Side-chain preferences of a minibinder directed at rubrerythrin

The target was a rubrerythrin, a member of the ferritin-like superfamily, from an unclassified Phycisphaerae bacterium. The site lay across its helices and adjoining loops, and the binder was a helical protein of 65 residues. All structures and outcomes described here were computed, and none was measured experimentally.

Target sequence: MQTNNSQAGSADLPETVPPPTDESPGHGPDKLLAIGAYGETVAAYRYLVLSEKASREDHRRTFADMADEEQGHKQRLQKLLAELYPQADFVLAPEDKELVVTGPRVIDVRDDASIGEAMRMILDTERKTAAFYAEHARHMPTAALRALFKELAEEGAEHHQRLREIARETGLPDS

Starting binder sequence: MTEMEKLVEEYISKNAPKAKKMNYFEREKFFKKIAKIIAKELGLKSKAEIFLIIMENWDAYASRQ

Backbone model:
């Protein structure tokens, strides 16, 4: 497995994926980069809110780190978008955004119940984002872009796992 | 509708003709600037929430085209 350097979760997701037969419908690589960047932007904001509201200091630090990581992912995607597709001119439709985000983009975290609801929403978002990157990696036109999407899928799975651990440590119900 | 949401709607409506002529990168930069202006008007420290609301408003407006 020479191309699979990230081992977060080692989920069996890619082992059953058939060879691509055509490009992904409705999205070129420029739009796929923008969709990813949108998801990372929402994720970075949501983790920043949690880093301010979580009651345990170690959880606040972990959320702050995750916010920084998502911001870094956004910047990598946007840099490649600008370098490879400098004339990009599109708008993300609601259905594009649903590929990488669950629930209201702005979260209102005031108490333990709303933290729990936010964490469940973010868990589902991380699952969607990882699936988005994994599904579309094969459709990216260069080895570098394919490797980036594979890496981001694995990092999303890692974030999902870290978030699940925090949820259990706070006594939140399993979703 | 919150005061923040009202301001975003007003700014998007006023600036839509200009924003339609921008490419993806120019619009994001422009919307970050608008978010700073609105944050200042509301006395808020963070612009991140406002920027997301701007993106949602713009994408909804442009998708109707």
């Amino acid at each position: 497995m020479q191309t699979n350097n990230s081992q977060a979760g080692s989920a069996d997701l890619p082992e059953t994926v058939p060879p691509p037969t055509d490009e992904s419908p409705g999205h070129g690589p420029d739009k796929l980069l923008a969709i990813g960047a949108y998801g990372e932007t929402v994720a970075a904001y949501r983790y920043l809110v949690l880093s301010e509201k979580a009651s345990r200091e170690d959880h606040r630090r972990t959320f702050a780190d995750m916010a920084d990581e998502e911001q870094g992912h956004k910047q990598r995607l946007q840099k490649l978008l600008a370098e490879l597709y400098p004339q990009a001119d599109f708008v993300l439709a609601p259905e594009d955004k649903e590929l990488v985000v669950t629930g209201p983009r702005v979260i209102d975290v005031r108490d333990d119940a709303s933290i729990g609801e936010a964490m469940r929403m973010i868990l589902d978002t991380e699952r969607k984002t990882a699936a988005f990157y994994a599904e579309h990696a094969r459709h990216m036109p260069t080895a570098a872009l394919r490797a980036l999407f594979k890496e981001l899928a694995e990092e999303g799975a890692e974030h999902h796992q870290r978030l699940r651990e925090i949820a259990r440590e706070t006594g939140l119900p399993d979703s | 509708m919150t005061e923040m949401e009202k301001l975003v709607e007003e700014y998007i409506s006023k600036n839509a003709p200009k924003a339609k002529k921008m490419n993806y990168f120019e619009r994001e930069k422009f919307f970050k600037k608008i978010a700073k202006i609105i944050a200042k008007e509301l006395g808020l420290k963070s612009k991140a929430e406002i920027f997301l609301i701007i993106m949602e408003n713009w994408d909804a407006y442009a998708s109707r085209q």

In the starting model, the binder's second helix lay near target Leu81 and Phe90, while its third ran past target Tyr38, Tyr45 and Val106. Each mutant carried two mutations in the binder and was compared with the reference, the best design up to that point, which was initially the starting binder.

The N23D/L52R mutant ranked far lower than the reference. Binder Asn23, in a loop, had only grazed the target, whereas Leu52, in the third helix, had packed against target Val42 and Tyr45. The mutant had no reliable pose, but placing a charge on that nonpolar surface was a plausible cause.

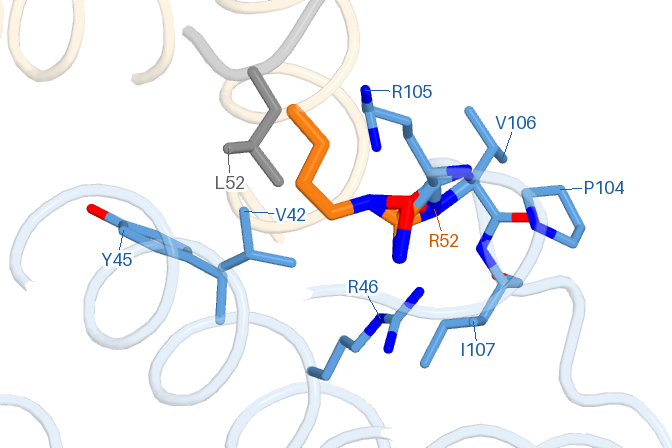
L52R beside target Val42, Tyr45 and Arg105, with the old side chain in gray, the new one in orange and target residues in blue. Throughout, dashed lines are the polar contacts of just the one model drawn; the text goes by what most predictions agree on, which may be fewer bonds.

E28K with A62D was predicted to be strongly deleterious, and could not be placed with confidence. Binder Glu28, in the second helix, had formed a salt bridge with target Lys74 and a hydrogen bond with Gln78; Ala62, near the end of the third helix, had rested on target Val91. Either repulsion between lysines or an acid against valine could have been responsible.

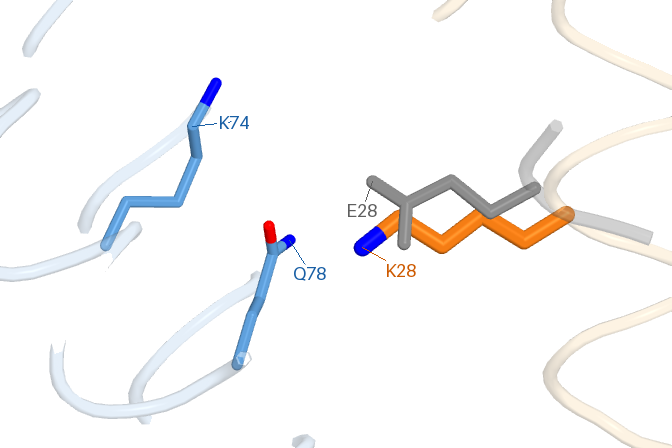
E28K with target Lys74 and Gln78.

Combining E28S and E49Y gave a poorer predicted binder. Serine kept no steady contact with the target, while the tyrosine in the third helix packed on target Tyr45 and Val106, as Glu49 had. The lost polar contacts or the added ring may have been costly, despite new packing of binder Glu56 on target Tyr38.

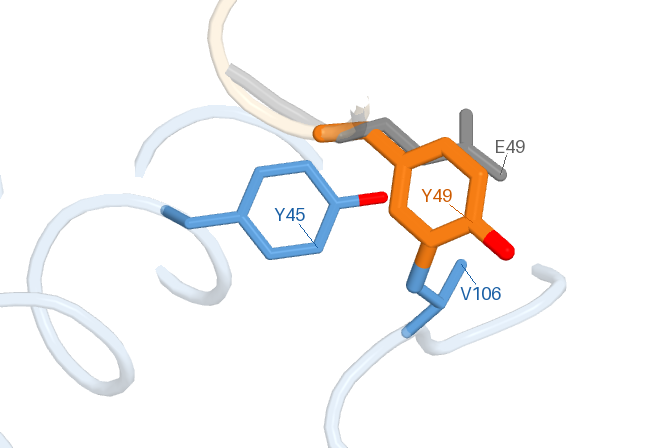
E49Y with target Tyr45 and Val106.

Y24A and D59Q together were predicted to destabilize the complex severely. Binder Tyr24 had packed against target Ala34, Leu81 and Phe90, and Asp59 had paired with target Lys97. Removing the ring and the charge presumably weakened the hold of both helices, and no dependable pose remained.

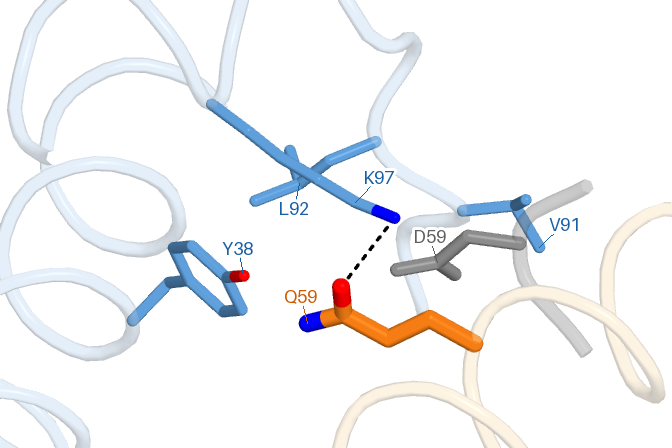
D59Q with target Tyr38, Val91 and Lys97.

The N23D/F25E mutant was a much poorer predicted binder, with no trustworthy placement. Binder Phe25 had covered target Leu81, Ala82, Pro86 and Ala88, a nonpolar patch ill suited to glutamate. The new aspartate may also have been repelled by nearby target Asp89.

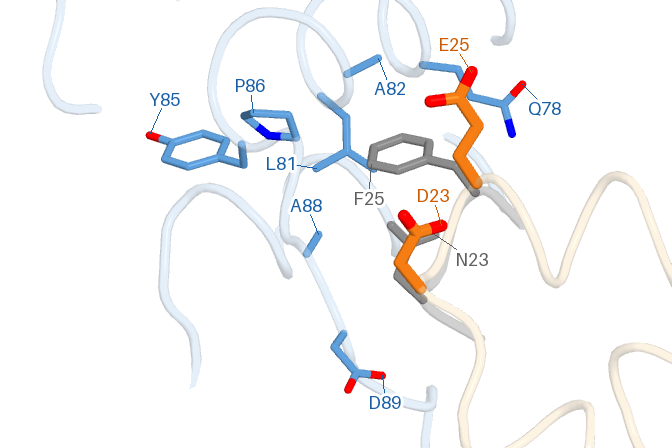
F25E and N23D laid onto the earlier design's pose, with target Leu81, Pro86, Ala88 and Asp89.

L52E paired with S63Q was predicted to be very harmful. Binder Ser63 had scarcely reached target Pro94, so the likelier cause was the acid replacing leucine against target Val42 and Tyr45, although the pose was too uncertain to confirm this.

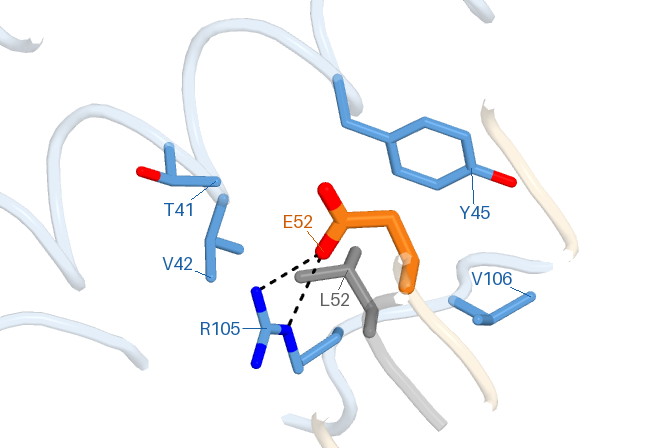
L52E with target Val42, Tyr45 and Arg105.

Together, L52E and E56I ranked far lower. Binder Glu56, in the third helix, had hydrogen-bonded to target Tyr38 and formed salt bridges with Lys97 and Arg105. In the mutant the binder shifted: Ile56 took over the packing on target Val42 and Tyr45, and Glu52 paired with target Lys74, which binder Glu28 relinquished. The rearrangement suggested that this patch preferred a hydrocarbon side chain.

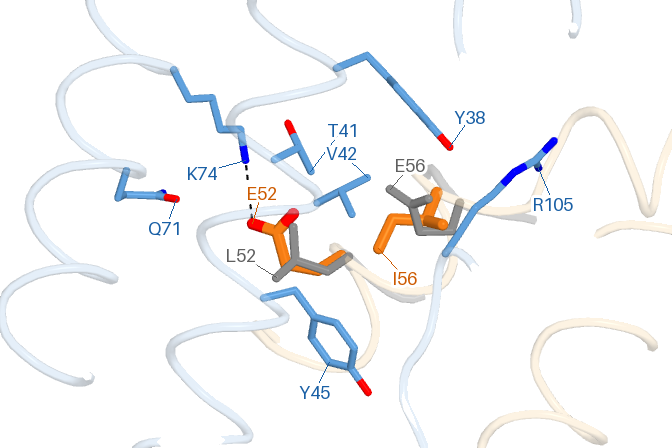
E56I and L52E, with the old binder laid onto the new pose, near target Val42, Tyr45 and Lys74.

K32S with A48Q was predicted to be neutral, and the reference was retained. Serine removed the close approach of binder Lys32 to the like-charged target Lys74, and glutamine packed on target Tyr45 as Ala48 had. Neither position appeared decisive.

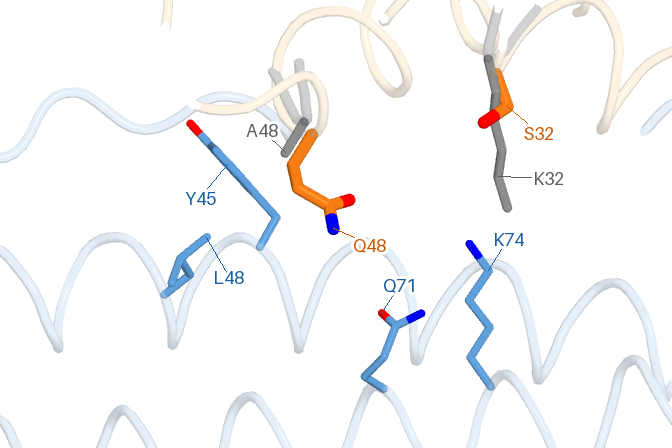
A48Q and K32S with target Tyr45, Leu48 and Lys74.

The L52M/E56D combination was predicted to be deleterious. Methionine kept the leucine's partners and also reached target Arg105, while aspartate preserved those of Glu56. The contacts therefore did not explain the decline, though a more flexible chain or a shorter acid might have fitted less well.

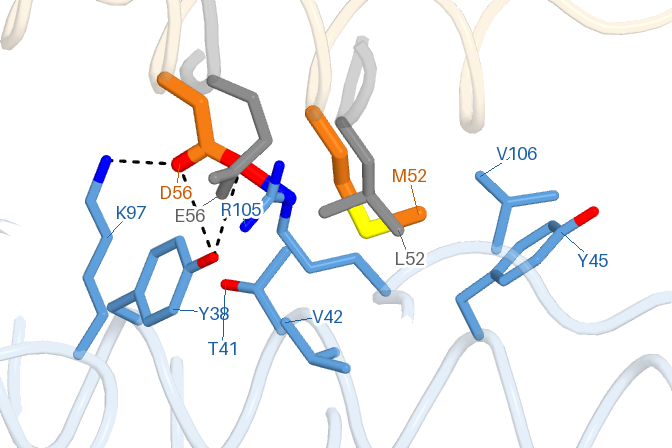
L52M and E56D with target Tyr38, Val42, Tyr45, Lys97 and Arg105.

F25W and E28D were jointly predicted to be harmless, leaving the reference in place. Tryptophan covered much of the phenylalanine's patch and added a hydrogen bond to the backbone of target Tyr85. Aspartate lost the salt bridge to target Lys74 and only brushed Gln78. Either that bridge was dispensable or the tryptophan compensated for it.

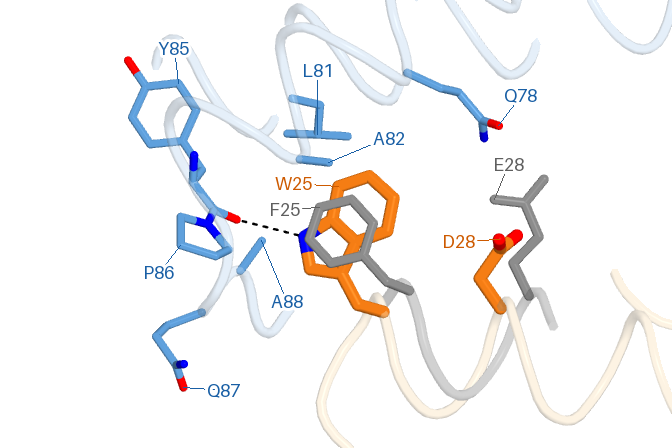
F25W and E28D with target Gln78, Leu81, Tyr85 and Pro86.

A much poorer predicted binder resulted from E28S with I53Y, and its position was unresolved. Serine was probably again too short to reach target Lys74 and Gln78, while tyrosine replaced a compact third-helix residue that had packed on target Val106. This pairing fared worse than E28S with E49Y, hinting that the ring was less welcome at position 53.

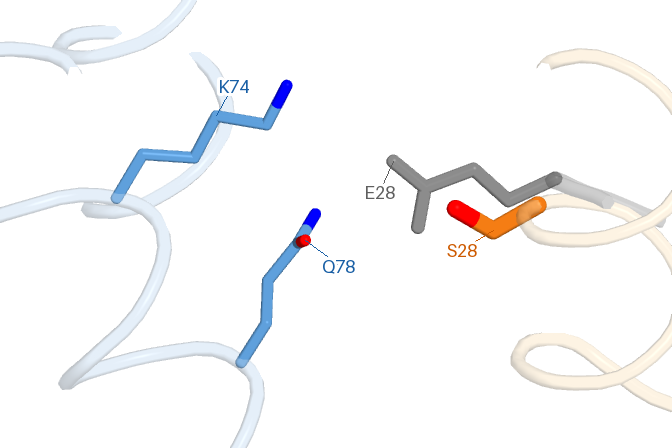
E28S with target Lys74 and Gln78.

L52K with A62L was predicted to destabilize the complex greatly. No credible pose emerged, so the effect of enlarging binder Ala62 against target Val91 could not be judged. Lysine, like arginine and glutamate before it, probably suited the surface of target Val42 and Tyr45 poorly.

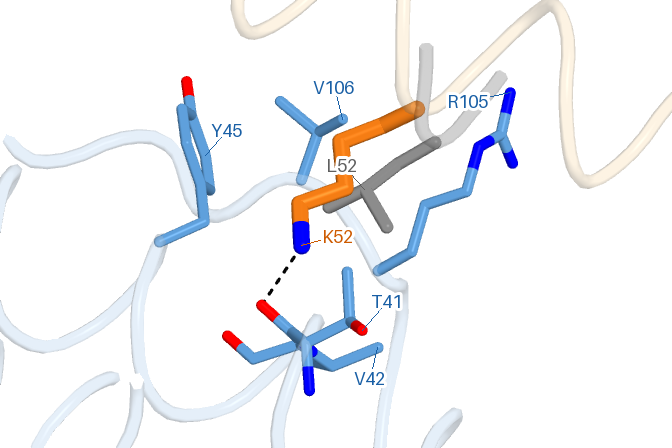
L52K with target Val42, Tyr45 and Arg105.

The A48K/E49Q mutant ranked about level with the reference and was not adopted. Binder residue 48 moved its contact from target Tyr45 to Leu48, and Gln49 kept the packing on target Tyr45 and Val106. The negative charge at position 49 thus seemed unnecessary.

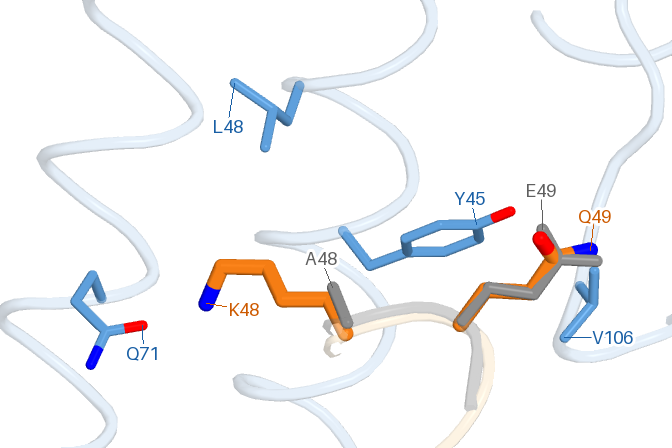
E49Q and A48K with target Tyr45, Leu48 and Val106.

L52F combined with S63K ranked far lower and yielded no reliable placement. Phenylalanine was nonpolar like leucine, but its rigid ring may have been too large for the space beside target Val42 and Tyr45. A penalty from the lysine near the binder's C-terminus could not be excluded.

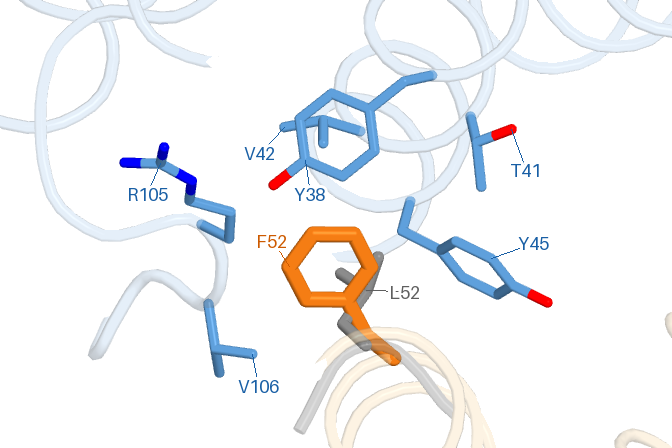
L52F with target Thr41, Val42 and Tyr45.

A48E and L52N were predicted to be strongly deleterious. Asparagine touched target Tyr45 and hydrogen-bonded to Arg105 but lost Val42. Binder Glu48 made only marginal contact with target Tyr45, and binder Glu49 left target Val106. The new hydrogen bond apparently could not replace the lost packing.

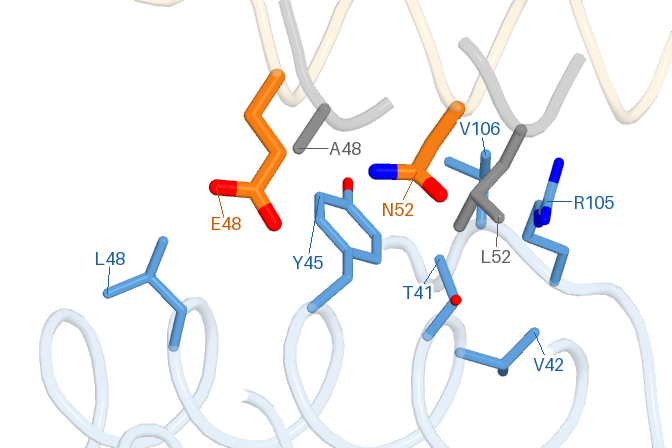
L52N and A48E with target Val42, Tyr45 and Arg105.

With F25W and E49L, the design was a poorer predicted binder. Leucine retained the contacts with target Tyr45 and Val106, but this time tryptophan packed only on target Ala82. Binder Asn23 gained a hydrogen bond to the backbone of target Pro86, and binder Glu56 exchanged packing on target Arg105 for Tyr38. Tryptophan seemed to seat inconsistently, although the leucine may have shared the blame.

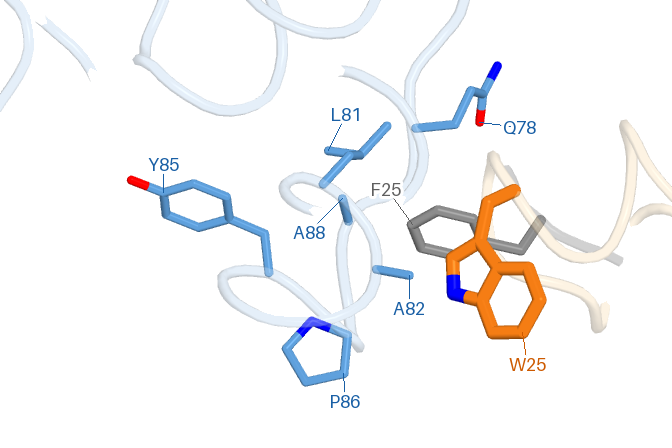
F25W with target Leu81, Ala82, Pro86 and Ala88.

F25N with I53Y was predicted to be harmful. Asparagine abandoned the nonpolar patch for target Gln78, hydrogen-bonding to its backbone, and tyrosine made only glancing contact with target Val106. Both helices thus lost hydrophobic packing, which probably accounted for the result.

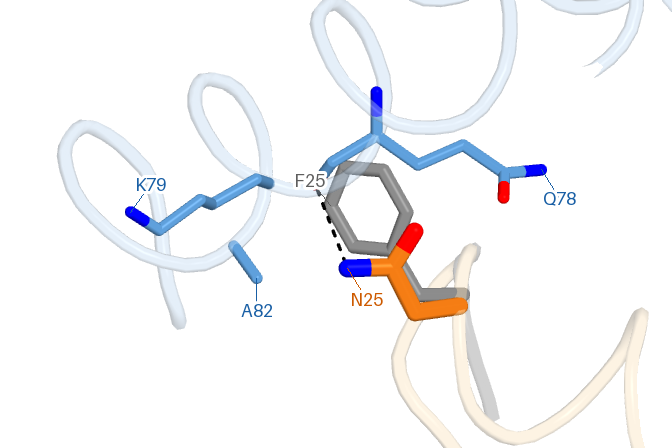
F25N, with the old binder laid onto the new pose, near target Gln78, Lys79 and Ala82.

The E49K/S63L mutant ranked far higher and became the reference, so both mutations were carried forward. Lysine packed on target Tyr45 and Val106 as glutamate had, while leucine reached target Val91, which Ser63 had not. Binder Tyr24 also gained a hydrogen bond to target Gln78, and binder Glu56 packed on target Tyr38. The new hydrophobic contact offered a simple explanation, but the charge reversal may have contributed as well.

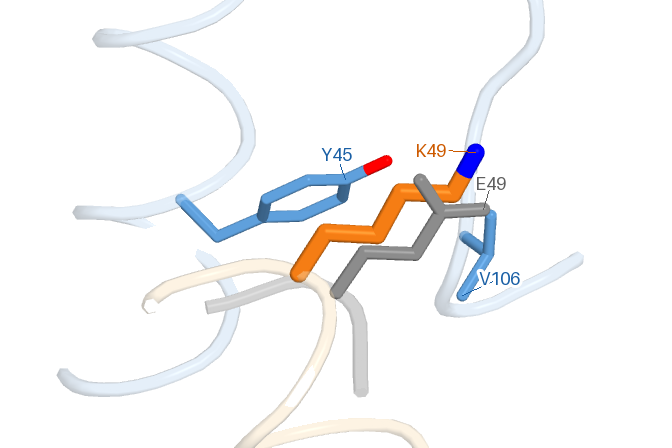
E49K with target Tyr45 and Val106.

Added to this reference, L52I and R64S were predicted to be beneficial and were both kept. Leu52 had here packed on target Tyr45 and Arg105; isoleucine held these and extended to Thr41 and Val42, while binder Met55 gained contact with target Thr41. Neither arginine nor serine at position 64 engaged the target steadily. A closer fit of the β-branched side chain was therefore plausible, though not tested alone.

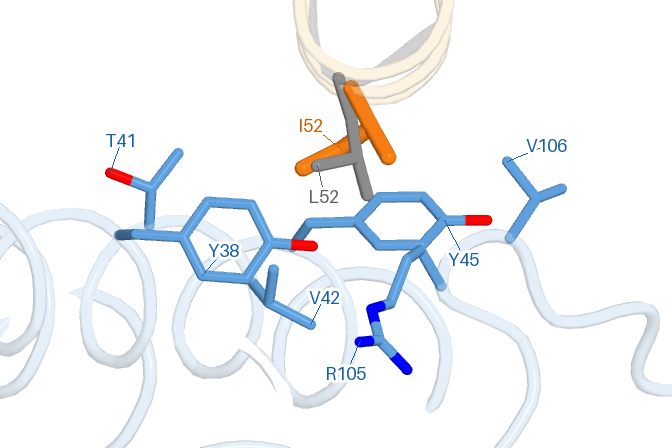
L52I with target Thr41, Val42, Tyr45 and Arg105.

The best design overall carried E49K, L52I, S63L and R64S. It ranked far higher than the starting binder, and its interface was predicted with confidence.

Final binder sequence: MTEMEKLVEEYISKNAPKAKKMNYFEREKFFKKIAKIIAKELGLKSKAKIFIIIMENWDAYALSQ

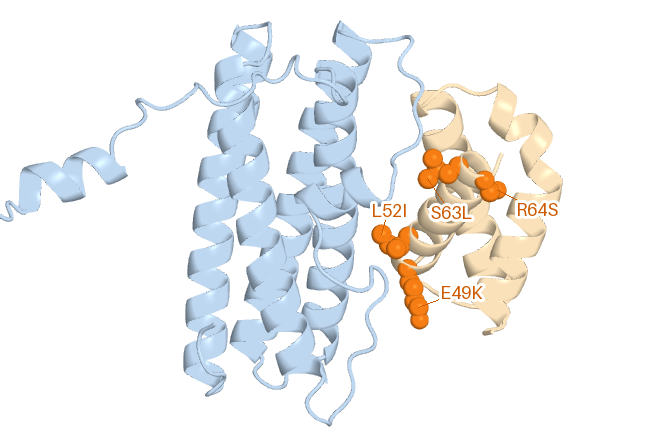
The whole final complex, with the target in pale blue, the binder in pale orange and side chains that differ from the start as orange spheres.

Because mutations came in pairs, the preferences at single positions remained inferences. The predictions favored a branched aliphatic residue at binder position 52, best of all isoleucine, against target Thr41, Val42 and Tyr45. They also favored Ile53 on target Val106, Leu63 on target Val91, and the aromatic Tyr24 and Phe25 over the target surface around Leu81. Around this packing, the best models kept binder Glu56 and Asp59 facing target Lys97, Glu28 facing target Lys74 and Gln78, and Arg27 paired with target Asp89. Binder positions 32 and 48 seemed permissive, and position 49 fared better with lysine or glutamine than with tyrosine or leucine. The changes the predictions most disfavored were charged, polar or aromatic residues at binder position 52, loss of the rings at 24 and 25, tyrosine at 53, and serine or lysine at 28.